Side-chain swaps in a nanobody against a HEAT repeat protein

The target was a HEAT repeat domain-containing protein from Chloroflexota, possibly a single domain of it.

Target sequence: MMTDNVNKLEYLLKQLNHVITSMRYSAARALGEYGDPAAIEPLLQTLKNDPVPAVRDAARIALLELGVDPTFAD

Starting nanobody, numbered sequentially along the chain: QVQLVESGGGLVQPGGSLRLSCAASGSTDGIKSMGWYRQAPGEQRESVASMTRSGVILYADSVKGRFTISRDNAKNTVALQMNSLKPEDTAVYYCHAIARLGGRQSEYWGQGTQVTVSS

Modelled complex:
């Protein structure tokens, strides 16, 4: 488990690339809630490229929580 | 709770420049991003440029290199410098904001300002 705030962001960003779908979904949602703008570019890549619609939707929600219009991923 | 007022539209020749400005008022502490959209007659509204509170800037591909978004945090304003204008840039330009107020996130829009690029 993450032990401080610096490690939490890095952990969540790594989990966006997890082989397990539910882990990518949970990471995307947690990144939006965490609120660090470093997640914006990785989340845009997830929205554009993840094969699973539910994970793409999670990235869209997270981006909106970070103040980003998802249409910029087009 | 957030009001957006645009200014700076007008008529210019191709290759010309315009600077749009948008002032936000009301409950501005909750604003997460401000930006610009445009809509030409008969077309869908499209994103042009956006800047988040943290300073992340995004542009539509069609305007990269020609348009620059900037902000003045002291005045809660965002500006769009539009250079090398083309007839295809003709549209109503809308200021847009995403804000969280009282735990609820909403979008806010200005009334729009006309930009016409005509030879």
């Amino acid at each position: 488990m993450m032990t401080d705030n610096v490690n939490k962001l890095e952990y969540l960003l790594k989990q966006l690339n997890h082989v397990i779908t539910s882990m990518r979904y949970s990471a995307a949602r947690a990144l939006g809630e965490y609120g660090d703008p470093a997640a914006i570019e990785p989340l845009l890549q997830t929205l554009k490229n993840d094969p699973v619609p539910a994970v793409r939707d999670a990235a869209r929600i997270a981006l909106l929580e970070l103040g980003v219009d998802p249409t910029f991923a087009d | 709770q957030v009001q957006l007022v645009e200014s700076g539209g007008g008529l210019v020749q191709p290759g010309g420049s315009l600077r749009l400005s948008c002032a936000a008022s009301g409950s501005t502490d909750g604003i997460k991003s401000m930006g610009w959209y445009r809509q030409a007659p008969g077309e869908q509204r499209e994103s042009v440029a956006s800047m988040t509170r943290s300073g992340v800037i995004l542009y539509a591909d069609s305007v990269k290199g020609r348009f620059t978004i900037s902000r003045d945090n002291a005045k809660n304003t965002v500006a769009l410098q539009m250079n090398s204008l083309k007839p295809e840039d003709t549209a109503v330009y809308y200021c847009h904001a995403i804000a969280r107020l009282g735990g609820r996130q909403s979008e806010y829009w200005g009334q729009g300002t006309q930009v016409t690029v005509s030879s």

Nothing here was measured, and every structure and effect on binding is a computed prediction.

In the Gly102Arg mutant, the binder's predicted hold on the target was about unchanged. Neither glycine nor arginine at this CDR3 position kept a steady contact, so the added charge apparently had no partner. The starting design remained the baseline.

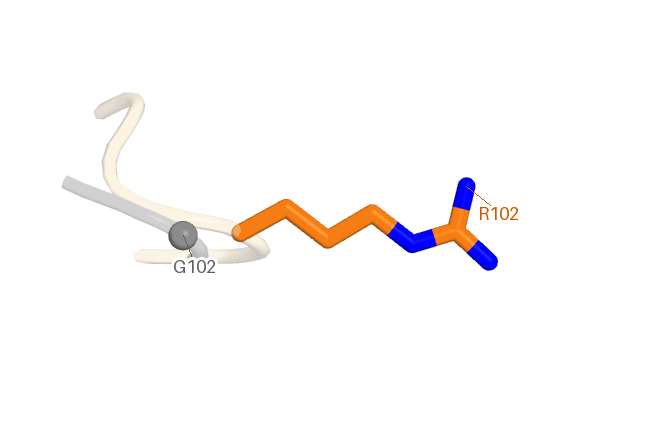
Gly102Arg, with no target residue near enough to draw; close-ups show old side chains in gray, new ones in orange and target residues in blue. Throughout, dashed lines are the polar contacts of just the one model drawn; the text goes by what most predictions agree on, which may be fewer bonds.

For Leu58Trp, the model expected binding to fall sharply. Leu58, in CDR2, had rested against the target's hydrophobic Val68 and Phe72, but with tryptophan the binder could not be placed reliably. The double ring may have been too bulky, and leucine stayed.

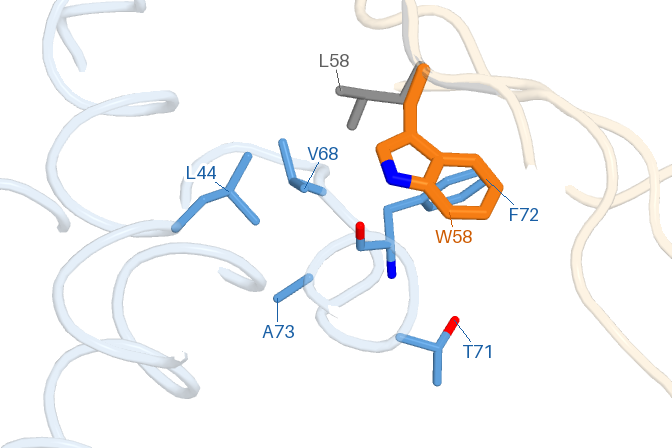
Leu58Trp overlaid on the baseline pose, near target Leu44, Val68, Thr71 and Phe72.

The predicted affinity of Leu58Phe + Tyr59Asp came out ahead of the baseline. Phe58 kept the contacts with target Val68 and Phe72 and also reached Leu44, as a flat, nonpolar ring might on a greasy patch. Its neighbor at 59 only grazed target Phe72, whether tyrosine or aspartate. Elsewhere, the binder's Tyr37 and Ser47 gained packing against target Thr71, while its Ile98 left target Gly67. This mutant alone could not divide the credit between the swaps, and both entered the baseline.

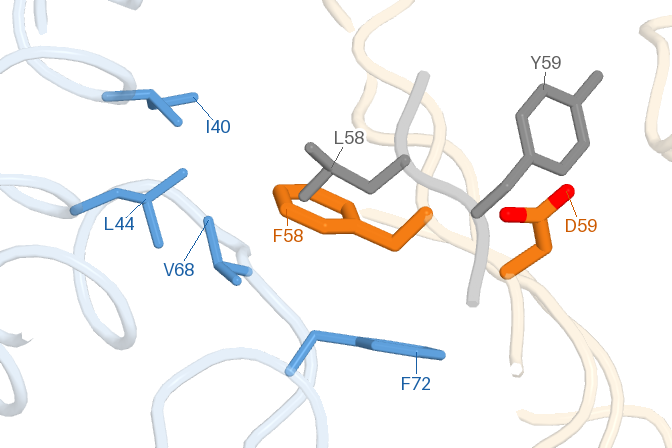
Leu58Phe + Tyr59Asp beside target Ile40, Leu44, Val68 and Phe72.

The Phe58Asn mutant was predicted to be a much weaker binder than the baseline. No dependable pose emerged. A small polar amide probably could not replace the ring against target Leu44, Val68 and Phe72, whose side chains offer no hydrogen bonds.

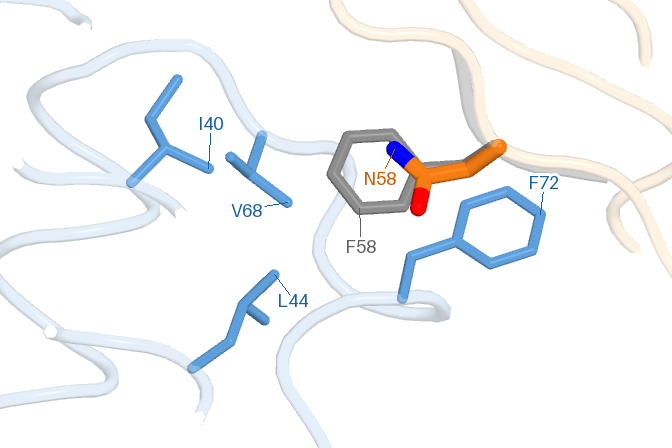
Phe58Asn overlaid on the baseline pose, near target Ile40, Leu44, Val68 and Phe72.

The call for Ser33Ala + Phe58Tyr was that predicted binding was far down. The model found no convincing complex. Ser33, in CDR1, had formed a hydrogen bond to the backbone of target Gly67, which an alanine side chain cannot do, while tyrosine brought a hydroxyl to the hydrophobic patch. Either swap could have been responsible, and neither was kept.

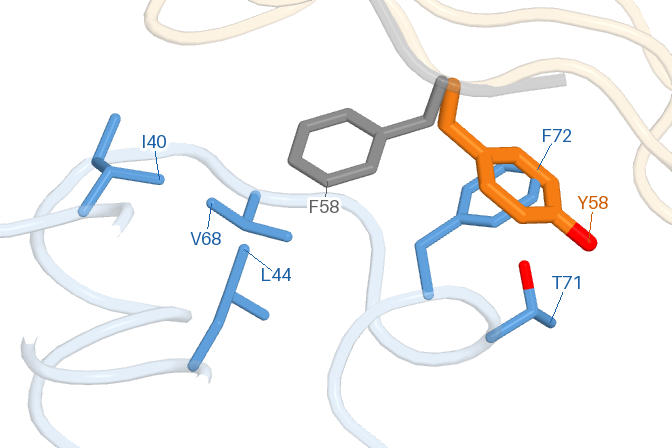
Phe58Tyr overlaid on the baseline pose, near target Leu44, Val68 and Phe72.

With Phe58Leu in place, the binder was expected to bind far more loosely. It had no reliable pose, although leucine had been accommodated in the starting design. Since this mutant differed from the start only by Asp59, the earlier gain evidently required Phe58, and the aspartate did not appear helpful alone.

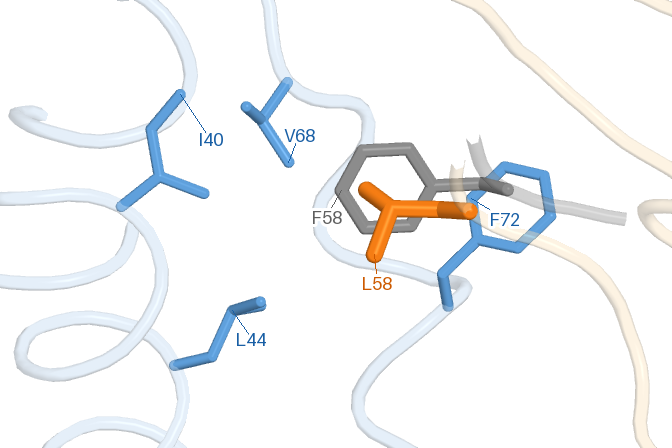
Phe58Leu beside target Ile40, Leu44, Val68 and Phe72.

In the Phe58Ile mutant, the modelled hold on the target was much weaker. The docking again became uncertain. Isoleucine is hydrophobic but shorter and branched near the backbone, suggesting that the patch around target Val68 and Phe72 selected for shape as well as greasiness.

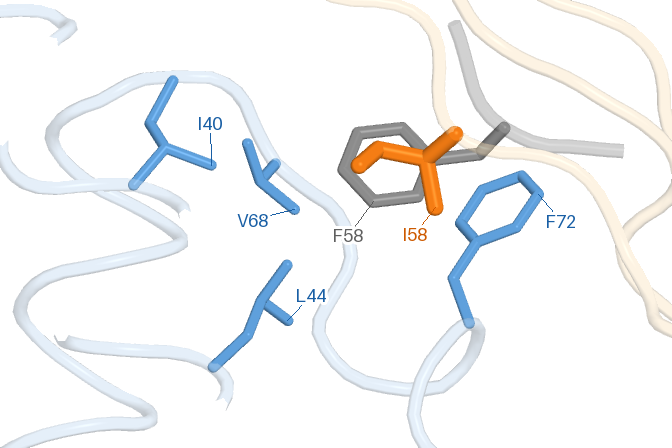
Phe58Ile beside target Ile40, Leu44, Val68 and Phe72.

For Lys32Arg + Ile98Arg, the model expected binding to drop steeply. In the baseline, Lys32 of CDR1 hydrogen-bonded to the backbone of target Glu65 and touched Gly67, while Ile98 of CDR3 lay against target Asp69. Those acidic residues might seem to invite arginine, yet no trustworthy pose was found. One or both bulky, charged groups may not have fitted, and the pair was dropped.

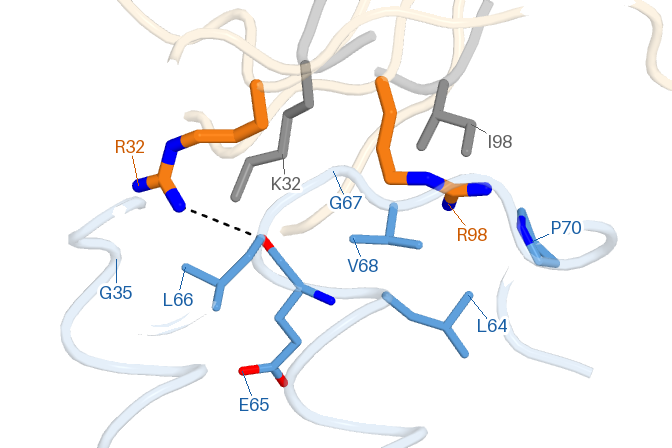
Lys32Arg + Ile98Arg near target Leu64, Glu65, Gly67 and Pro70.

The computed affinity of Arg100Tyr, set against the baseline, came out ahead. Arg100, in CDR3, had only brushed target Glu65, whereas tyrosine lay against both Leu64 and Glu65. A ring covering this helical surface seemed more useful than a flexible opposite charge. The binder's Ser33 and Thr52 also gained packing on target Gly67, although Lys32 lost it, and the binder's Tyr37 and His96 each gave up a contact with target Asp69. Tyr100 joined the baseline.

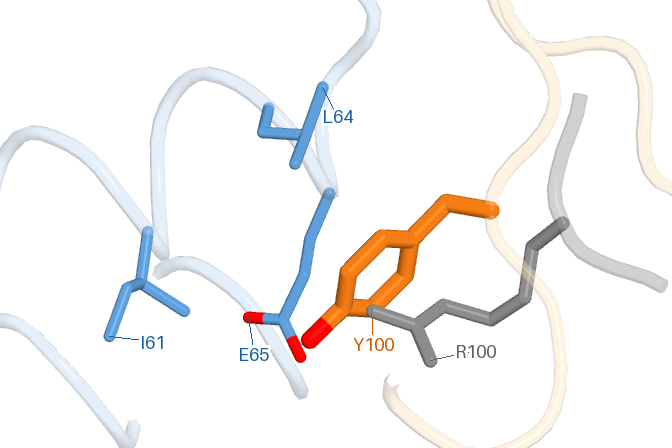
Arg100Tyr, with the old binder laid onto the new pose, beside target Ile61, Leu64 and Glu65.

The Thr52Ile + Glu107His mutant was predicted to be a far weaker binder than the baseline. It could not be docked with confidence. Thr52, in CDR2, had sat against target Gly67 and Val68, where a larger side chain might crowd the loop. Glu107, in CDR3, had made no lasting contact, but its swap could not be ruled out as the cause. Both were discarded.

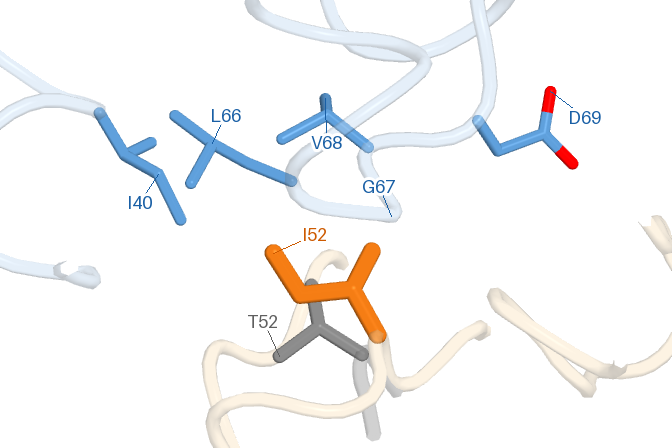
Thr52Ile overlaid on the baseline pose, near target Gly67, Val68 and Asp69.

The call for Ser54Thr was that predicted binding was essentially flat. Ser54, in CDR2, had rested on target Pro37, which threonine hardly touched. The binder also lost packing from Ser47 to target Thr71 and from Thr52 to target Val68. The Pro37 contact therefore seemed to count for little, and serine was retained.

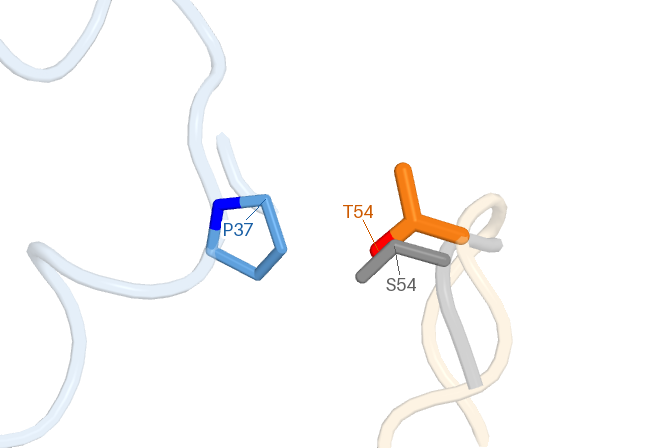
Ser54Thr beside target Pro37.

When Phe58Asn was made in the baseline carrying Tyr100, the binder was expected to bind much more loosely. Phe58 had by now been contacting target Val68 and Phe72 without Leu44, and replacing it again left no credible pose. The improved CDR3 apparently could not compensate for a polar residue here.

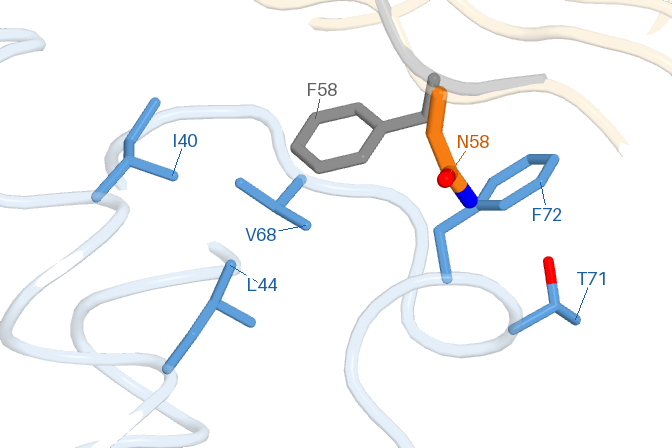
Phe58Asn overlaid on the Tyr100 baseline pose, near target Val68, Thr71 and Phe72.

In the Phe58Tyr mutant, this time with Ser33 intact, the predicted hold on the target was far weaker. A single added hydroxyl was enough to leave the pose unresolved. It may have lacked room, or a polar partner, near target Val68 and Phe72, so an aromatic ring was not sufficient in itself.

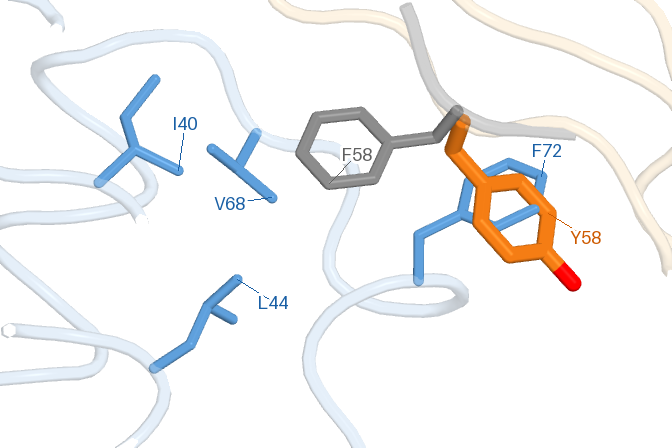
Phe58Tyr overlaid on the Tyr100 baseline pose, near target Ile40, Val68 and Phe72.

For Ser33Lys, the model expected binding to fall a long way. Ser33 had nestled against target Gly67, and lysine gave no well-defined complex. Because glycine has no side chain, it allows a close approach to the backbone, which a long, charged residue probably prevented.

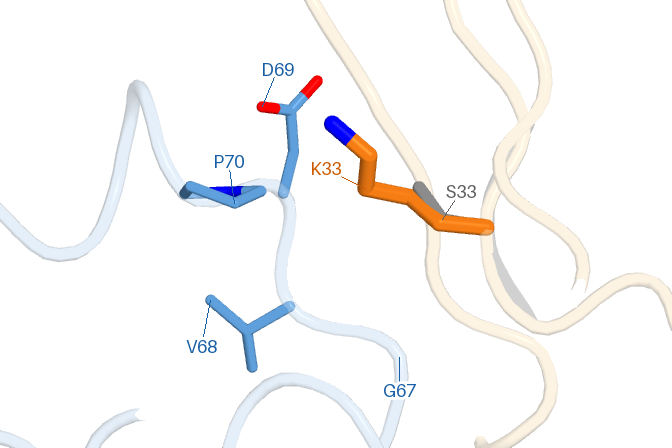
Ser33Lys overlaid on the baseline pose, near target Gly67, Val68, Asp69 and Pro70.

The predicted affinity of Phe58Met came out far behind the baseline. This mutant did keep a pose, in which methionine touched target Phe72 but not Val68, and the binder's Ser47 lost its packing on target Thr71. A flexible chain seemed to cover the patch less fully than the rigid ring, so Phe58 stayed.

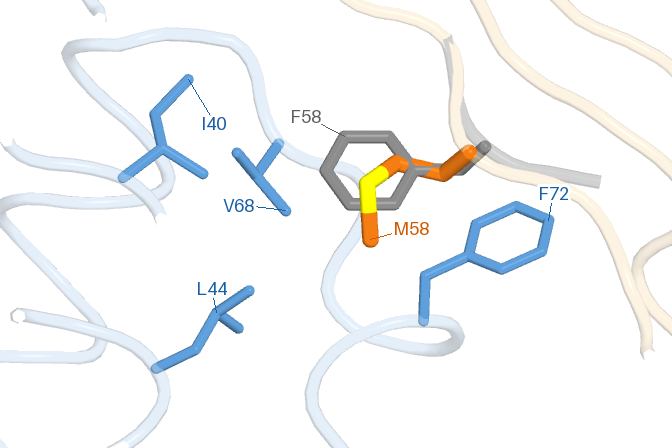
Phe58Met beside target Ile40, Leu44, Val68 and Phe72.

The Ser33Arg mutant was modelled as a much weaker binder than the baseline. Like lysine, arginine yielded no reliable pose in place of serine's contact with target Gly67. Together the two mutants suggested that space here mattered more than any attraction to nearby target Asp69.

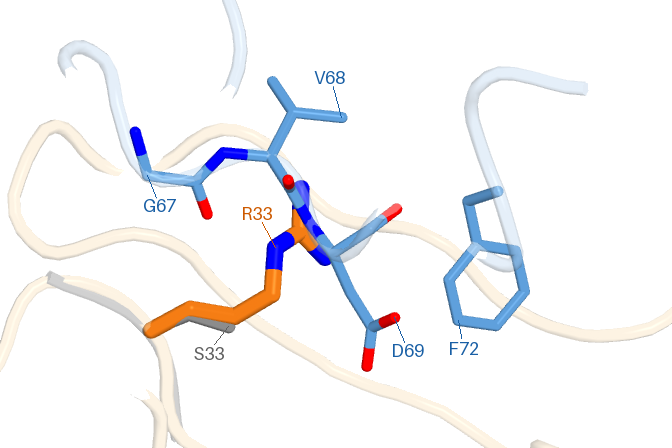
Ser33Arg overlaid on the baseline pose, near target Gly67, Val68, Asp69 and Phe72.

The call for Ile98Leu was that predicted binding was up. Isoleucine had lain against the charged target Asp69, whereas leucine met target Leu64, which the binder's Tyr100 also touched. Moving the branch one carbon outward apparently gave this nonpolar side chain a better-matched partner. Although the binder's Thr52 lost contact with target Val68, Leu98 was carried into the baseline.

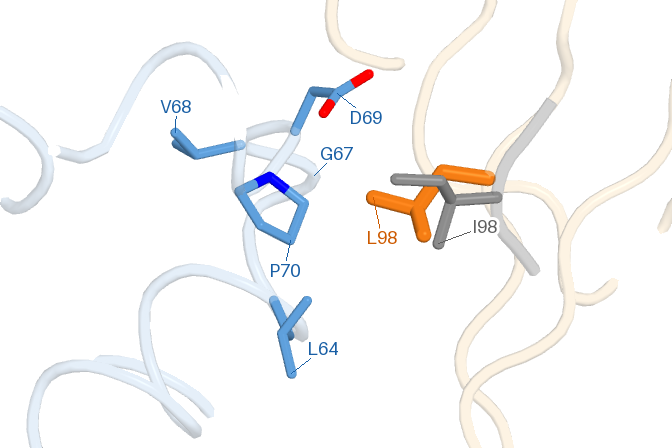
Ile98Leu beside target Leu64, Gly67, Val68, Asp69 and Pro70.

With Val56Phe + Leu98Phe in place, the binder was expected to bind far more loosely. Both rings nevertheless touched more of the target. In CDR2, Phe56 added Glu41 to valine's contact with Ile40, and Phe98 spread from Leu64 across Gly67, Val68, Asp69 and Pro70. However, the binder's Ser33 lost its packing on target Gly67, Ser47 lost its hydrogen bond and packing with target Thr71, and the binder's Glu107 came near the like-charged target Asp69. The extra bulk may have shifted the binder, though neither swap could be blamed individually. Both were set aside.

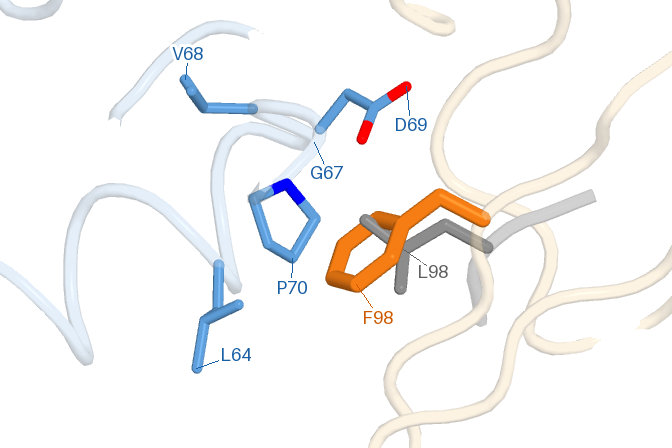
Leu98Phe beside target Leu64, Gly67, Val68, Asp69 and Pro70.

In the Leu98Pro + Tyr100Ile mutant, the computed hold on the target was much weaker. Proline scarcely reached target Leu64, while Ile100 still contacted Leu64 and Glu65. The binder's Ser47 lost its hydrogen bond to target Thr71, but its Tyr37 gained one there and its His96 gained one to target Asp69. Reduced coverage of Leu64 or a proline-constrained CDR3 could have outweighed those gains, but the swaps were not separated. The baseline stood.

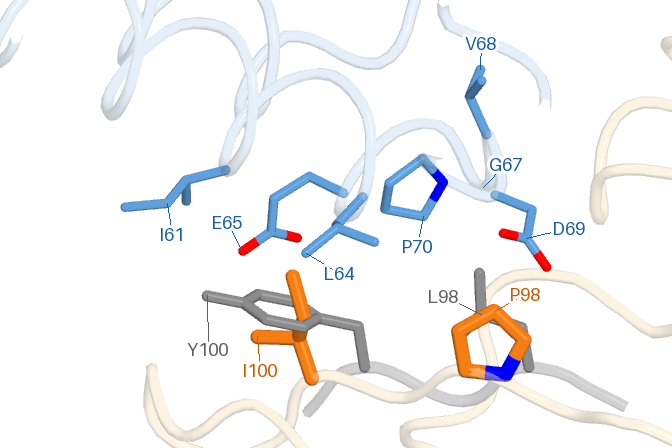
Leu98Pro + Tyr100Ile near target Ile61, Leu64, Glu65 and Asp69.

The best design overall was thus Leu58Phe + Tyr59Asp + Ile98Leu + Arg100Tyr. It was predicted to bind far better than the starting nanobody, with moderate confidence in the modelled interface.

Final sequence: QVQLVESGGGLVQPGGSLRLSCAASGSTDGIKSMGWYRQAPGEQRESVASMTRSGVIFDADSVKGRFTISRDNAKNTVALQMNSLKPEDTAVYYCHALAYLGGRQSEYWGQGTQVTVSS

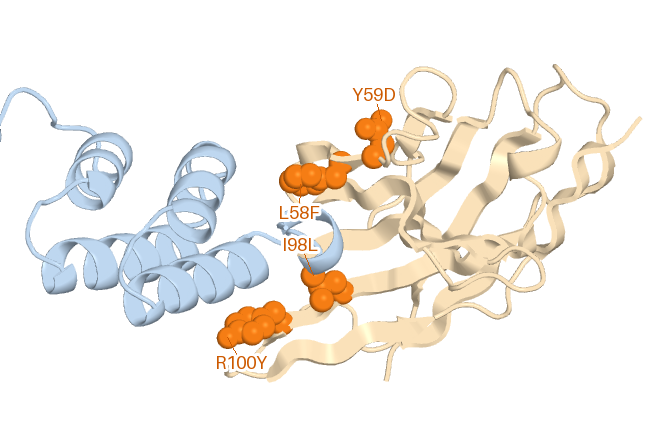
The final complex, with the target in pale blue, the binder in pale orange and side chains that differ from the start as orange spheres.

Against this target, the predictions favored fitted nonpolar side chains at two sites. At target Val68 and Phe72, binder position 58 did best with phenylalanine, and no smaller, larger or more polar replacement matched it. At target Leu64 and Glu65, the preferred residues were Leu98 and Tyr100. Around the intervening target Gly67, the model favored keeping the small Ser33, with its backbone hydrogen bond, and Thr52. The framework's Tyr37 and Ser47 supplied hydrogen bonds to target Asp69 and Thr71 respectively, while the binder's Ser50 and Val56 rested on target Phe72 and Ile40. Binder positions 54 and 102 tolerated the swaps tried. The predictions argued against long, positive side chains at 33, against departing from phenylalanine at 58, and against adding bulk merely to touch more of the target.